The target was a helix-turn-helix transcriptional regulator from Hyphomicrobiales.

Target sequence: MYSHPQQGVPADEVLRLRQAAGAYIRKYREALGLSQRALAKEIGIEHYTFVSQIESGRGRVPPAQMVDWARALQIPQRTFAIQMMRFYDPLTFNMIFTEESAQLFADDRDQGDRSKVSDLEARLAKLESLVANR

Starting nanobody, numbered sequentially along the chain: QVQLVESGGGLVQAGGSLRLSCAASGFSVSNAVMRWYRQAPGKEREWVAAIARIDDKAYYADSVKGRFTISRDNAKNTVYLQMNSLKPEDTAVYYCNVARFPLGDNMDEYWGQGTQVTVSA

The predicted pose of the binder on its target:
């Protein structure tokens, strides 16, 4: 078993969220013209049926593979992580984010080649302004 | 406001070349998956090429591999499709497309107006 449902989430809701995660992944794969086999090769997975299982909602992306999936799908790591959390760990997502704040963090201009230092600085400045309220 | 404006289409003889341009506004082409599609008369629109948002990795339909090259110029916020060794079956309206994936299940997708490419025998 690759994952367990988050406690406190009904089983049918877990399934719907897994299917939504799978659909999200499929849309990005298809947007690049990649077959499931090609995606599996880019990620380093031996059997493409694992990709098929995830896209149909019969599994989840393992945490250890998240960086490789994001890279292969050409999705910034932070955007991918936030989206996967929304689908796989909705109770934790709701503890950390509103939909508006999640969009703000995901809409940060790219974790790619620009600068992770610049991104961290912007996040620190935002947090500092929030705690500076006295 | 997202806008995509294609240019560079025209009439060309088989074996010739054209370069299509897609000028983007309202977003950075370096932050999006940029794609080219084409639609021949009476046919469904087909995917032609994509360029990665994080690096310059490019993807192509089998029918155009080795002949077409997608690229972008971030300073001009423009995506190009260099089309070489053109064949009559490449005749179509070519569309620039951007796919954006906001959080949630919805995909934002924007299309240009298209530019006609006609390849004569």

All structures were predicted, and every verdict on binding came from computation on those models rather than from measurement.

The first mutant, p.Tyr59Glu, was one to drop, with far worse predicted binding than its parent, the starting design. Tyr59, in the binder's CDR2, had rested against the target's Leu32 and Leu34, and with glutamate the model found no reliable docking. The leucines probably needed the broad aromatic face that had covered them.

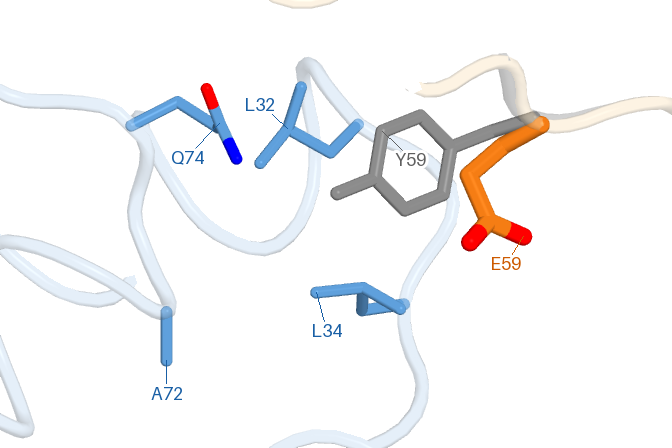
The p.Tyr59Glu mutant laid onto the parent's pose, with the old side chain gray, the new one orange, and target residues including Leu32 and Leu34 blue. These views use one predicted model apiece and draw its polar contacts as dashes; only those that persist from model to model count as bonds in the text.

In the p.Asp55Val mutant, the predicted interaction was preserved. Asp55 in CDR2 had only grazed the target's Gln74, and valine made no consistent contact, so little seemed to depend on this side chain. The parent was retained.

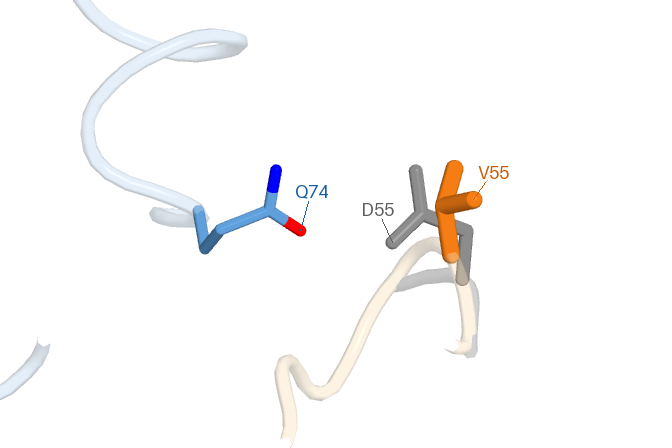
The p.Asp55Val mutation beside target Gln74.

The predicted effect of p.Leu103Phe was stronger binding, and this mutant became the parent. Leu103 in CDR3 had lain against the target's helical residues Ile82, Gln83, Ala102, Gln103 and Ala106. Phenylalanine kept that packing and reached Arg86, although a backbone hydrogen bond to Gln103 disappeared. The larger ring plausibly filled the site better. Elsewhere, binder Ala50 replaced Trp47 against target Leu32, and binder Arg53 gained a hydrogen bond to the Gln74 backbone and a salt bridge with Asp108.

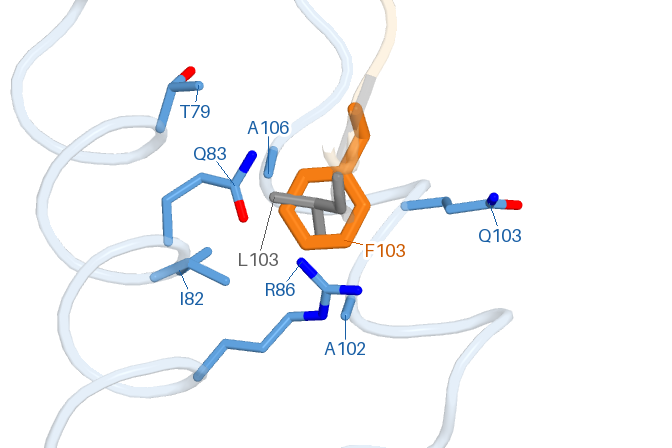
The p.Leu103Phe mutation among target Ile82, Gln83, Arg86, Ala102, Gln103 and Ala106.

The p.Pro102Arg mutant was predicted to associate less readily than the parent and was set aside. Pro102 in CDR3 had touched the target's Arg109, whereas arginine merely brushed Tyr24, Tyr28 and Thr79. Binder Ile54 lost its packing against target Ile75 and Pro76, and binder Phe101 left Ala31. New contacts with target Gln74 apparently did not make up for these shifts.

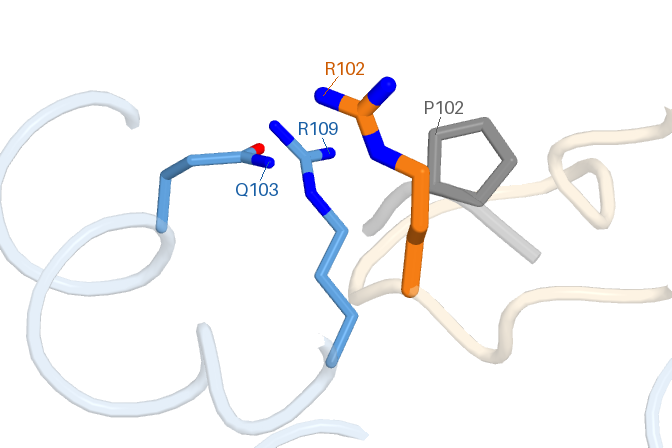
The p.Pro102Arg mutation with target Gln103 and Arg109.

Introducing p.Phe103Met made the nanobody bind worse in the model, so phenylalanine stayed. Methionine reached the same target residues except Arg86. Binder Arg53 gained a salt bridge with Asp110 but lost its bond to the Gln74 backbone, and binder Pro102 left Arg109. Together with the leucine result, this suggested that the site preferred a rigid, flat ring to an aliphatic chain.

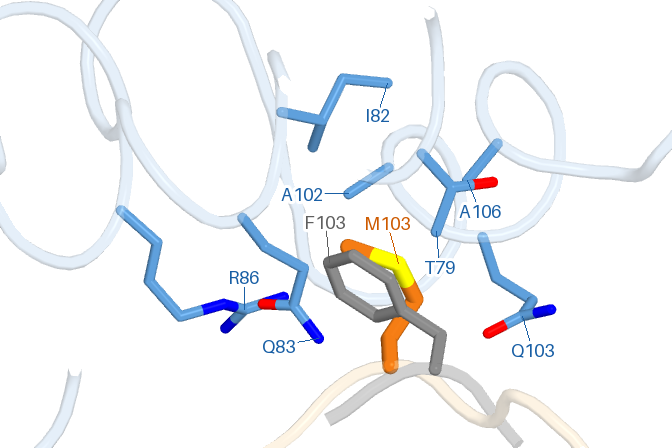
The p.Phe103Met mutation among target Ile82, Gln83, Arg86 and Ala106.

According to the prediction, p.Ala50Trp bound far worse than the parent, and it was discarded. The methyl group of Ala50, in CDR2, had sat against target Leu32. With tryptophan no credible complex emerged, probably because the indole had no room where the surfaces already met.

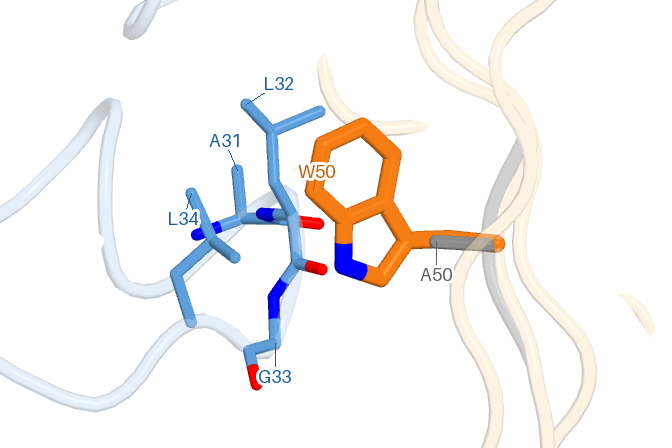
The p.Ala50Trp mutant laid onto the parent's pose, near target Ala31, Leu32, Gly33 and Leu34.

The double mutant p.Asn31Pro with p.Asp105Leu brought neither gain nor loss in predicted binding and was not carried forward. In CDR1, Asn31 had packed against target Arg109 and hydrogen-bonded to its backbone; proline touched Asp108 instead. In CDR3, leucine gave up the salt bridge between Asp105 and target Arg86, added packing against Tyr24, and kept both the Phe87 contact and the backbone bond to Lys27. Either the lost polar contacts mattered little or the new packing offset them.

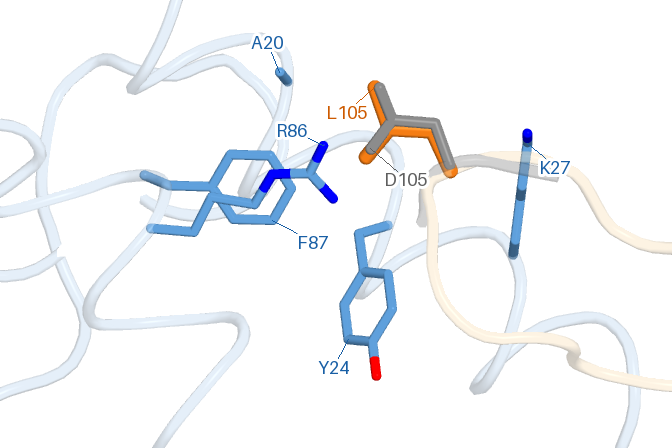
The p.Asp105Leu mutation near target Tyr24, Lys27, Arg86 and Phe87.

In the p.Pro102Ala mutant, the modelled interaction was weakened, and the parent stood. Alanine still touched target Arg109, and binder Met107 gained contact with Lys27. However, binder Ile54 again came away from Ile75 and Pro76, and binder Asp55 lost a hydrogen bond to Gln74. As with arginine, the cost seemed to arise indirectly, through the seating of CDR2 on this target loop.

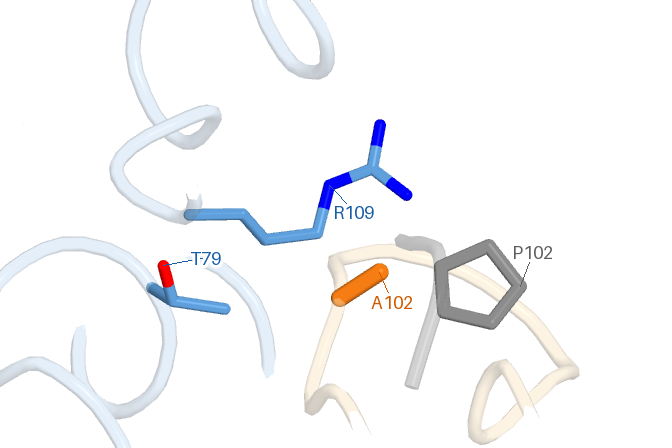
The p.Pro102Ala mutation with target Thr79 and Arg109.

The expected effect of p.Val33Phe was much weaker binding, and it was rejected. Val33 in CDR1 had nestled against target Leu32, but the mutant could not be placed with confidence. Phenylalanine was also hydrophobic, so its size or shape was the likelier problem.

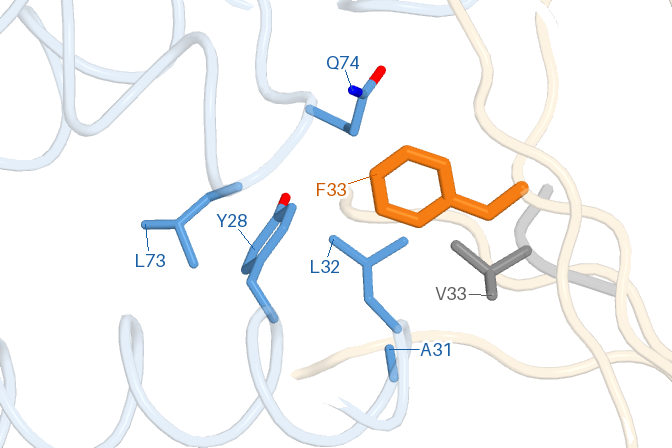
The p.Val33Phe mutation near target Tyr28, Ala31 and Leu32.

The mutant combining p.Arg35Leu and p.Lys57Asp was predicted to associate far less readily than the parent and was dropped. Binder Arg35 had leaned on target Ala31, and Lys57 in CDR2 had formed a salt bridge with Glu42. No dependable binding mode remained. Aspartate facing Glu42 could have turned attraction into repulsion, but neither mutation was tested alone, so the blame could not be assigned.

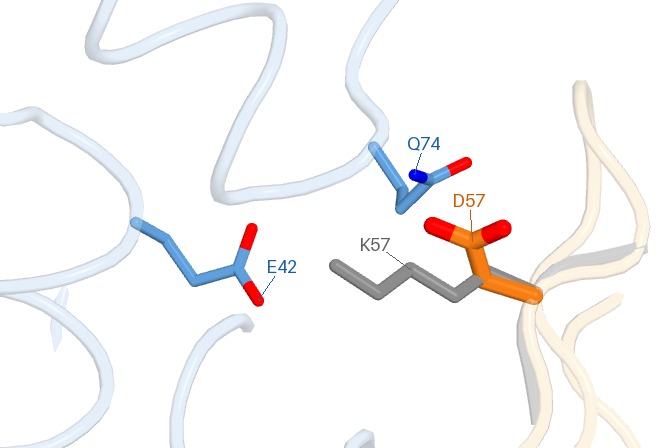
The p.Lys57Asp mutation, laid onto the parent's pose, with target Glu42 and Gln74.

Introducing p.Tyr59Ile made the nanobody bind far worse in the prediction, so tyrosine stayed. As with glutamate, its packing against target Leu32 and Leu34 gave way to an uncertain placement. Hydrophobicity alone thus seemed insufficient: a short, branched side chain probably could not reproduce the ring's reach.

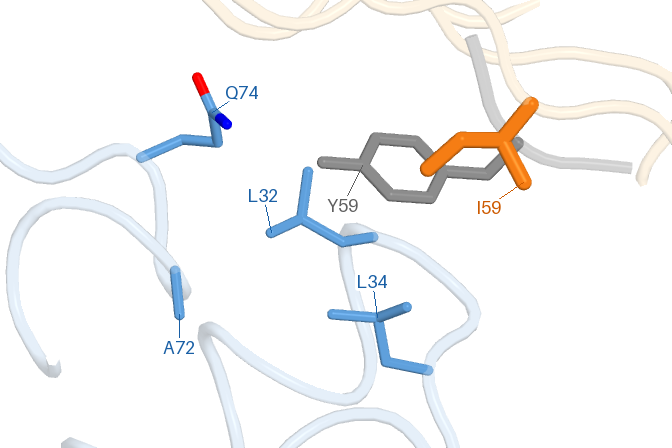
The p.Tyr59Ile mutation near target Leu32 and Leu34.

According to the prediction, p.Asn31Asp bound about as well as the parent, which was retained. Aspartate stayed against target Arg109 but lost the hydrogen bond to its backbone, and it now touched the like-charged Asp110. Tolerance of even this pairing suggested that binder position 31 contributed little.

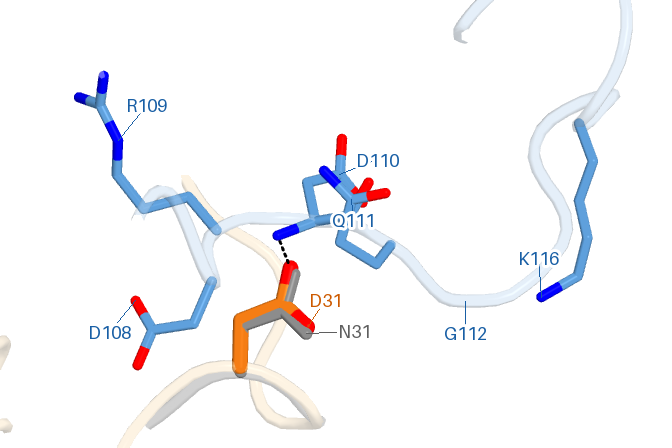
The p.Asn31Asp mutation near target Asp108, Arg109 and Asp110.

The p.Arg53Pro mutant was a keeper, with better predicted binding, and became the parent. Arg53 in CDR2 had bonded to the backbone of target Gln74 and paired with Asp108. Proline simply packed against Gln74, while binder Pro102 lost touch with Arg109. The contacts did not explain the gain, though proline may have stiffened CDR2 in a suitable shape.

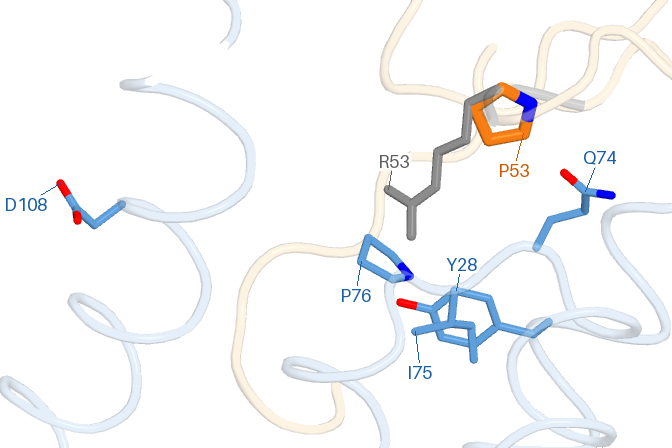
The p.Arg53Pro mutation with target Gln74, Ile75, Pro76 and Asp108.

In the mutant carrying p.Val33Ile and p.Asp105Gly, the predicted interaction was strengthened, and both mutations were carried forward. Isoleucine kept valine's contact with target Leu32 and extended to Ala31. Glycine showed no lasting contact where Asp105 had touched Phe87 and bonded to the Lys27 backbone, and neighboring Gly104 lost its backbone bond to target Gln83. A modest enlargement at position 33 may have filled spare space, but neither mutation could be credited separately.

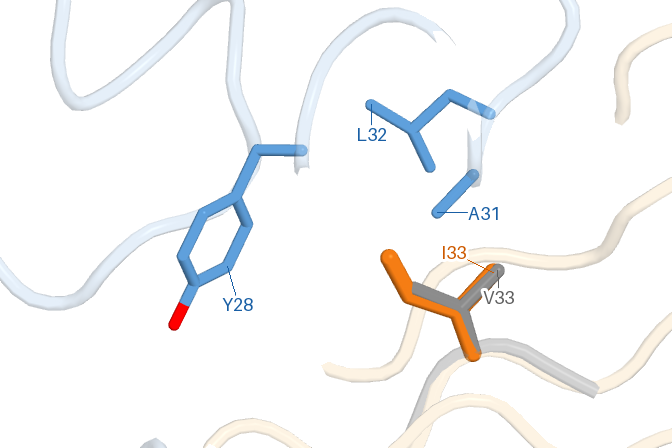
The p.Val33Ile mutation beside target Tyr28, Ala31 and Leu32.

The predicted effect of p.Pro102Asp was stronger binding, making this mutant the parent. Pro102 by then had no stable target contact, and aspartate only skimmed Tyr28. Elsewhere, binder Phe103 gained packing against Thr79 and a backbone hydrogen bond to Gln83, and binder Ile54 gained one to Gln74, while Arg35 lost its packing against Ala31. The benefit therefore looked indirect. Arginine and alanine had been tried in an earlier parent, so the contrast could have reflected either aspartate's chemistry or its changed surroundings.

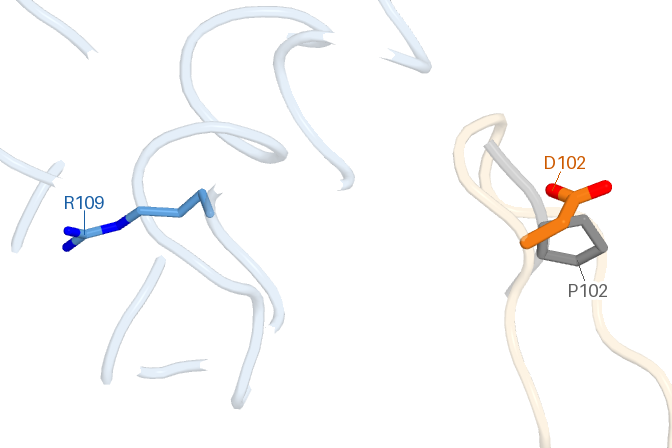
The p.Pro102Asp mutation with target Arg109.

The p.Ile33Arg mutant was predicted to associate far less readily than the parent and was discarded. Isoleucine had fitted against target Ala31 and Leu32, whereas arginine left the model without a convincing complex. A long, charged side chain probably suited this tight, nonpolar spot no better than phenylalanine's bulk had.

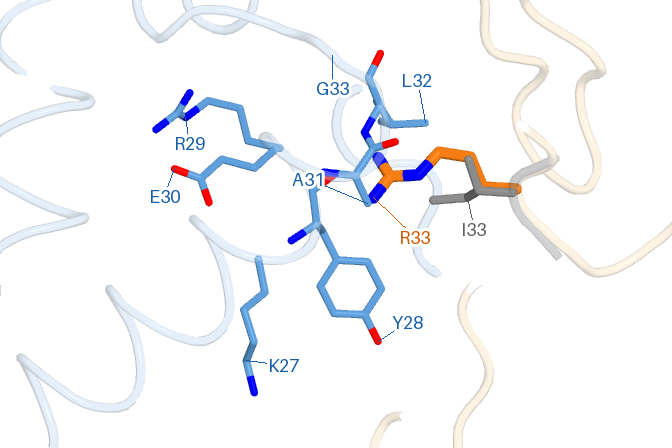
The p.Ile33Arg mutant laid onto the parent's pose, near target Tyr28, Ala31 and Leu32.

The best design overall carried p.Val33Ile, p.Arg53Pro, p.Pro102Asp, p.Leu103Phe and p.Asp105Gly. It was predicted to bind far better than the starting nanobody, with a confidently modelled interface.

Final sequence: QVQLVESGGGLVQAGGSLRLSCAASGFSVSNAIMRWYRQAPGKEREWVAAIAPIDDKAYYADSVKGRFTISRDNAKNTVYLQMNSLKPEDTAVYYCNVARFDFGGNMDEYWGQGTQVTVSA

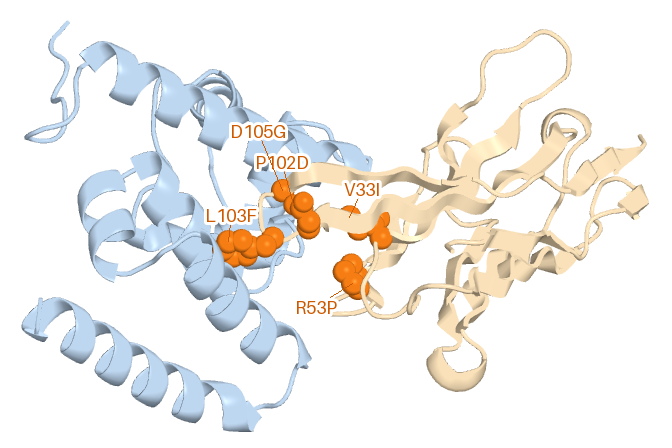
The whole final complex, with the target pale blue, the binder pale orange, and side chains that differ from the start as orange spheres.

The predictions favored, above all, a close fit around the target's Ala31, Leu32 and Leu34, where a helix ran into a loop. That patch called for a compact, branched hydrophobic residue at binder position 33, a small one at 50, and tyrosine at 59. Bulk at 33 or 50, arginine at 33, and loss of the ring at 59 were the changes to avoid. Binder Arg35 and Lys57, which bonded to the Ala31 backbone and Glu42 respectively in the final model, were best left alone, although they were only tested together.

At the helical site around target Ile82, Gln83 and Ala106, the predictions preferred phenylalanine at binder position 103 to leucine or methionine. Along the target's Gln74 to Pro76 loop, they favored proline at 53 and designs that kept Ile54 seated. Position 102 did best with aspartate in the late parent and poorly with arginine or alanine earlier. Positions 31, 55 and 105 appeared more forgiving, and salt bridges to target Arg86 and Asp108 proved dispensable in the models.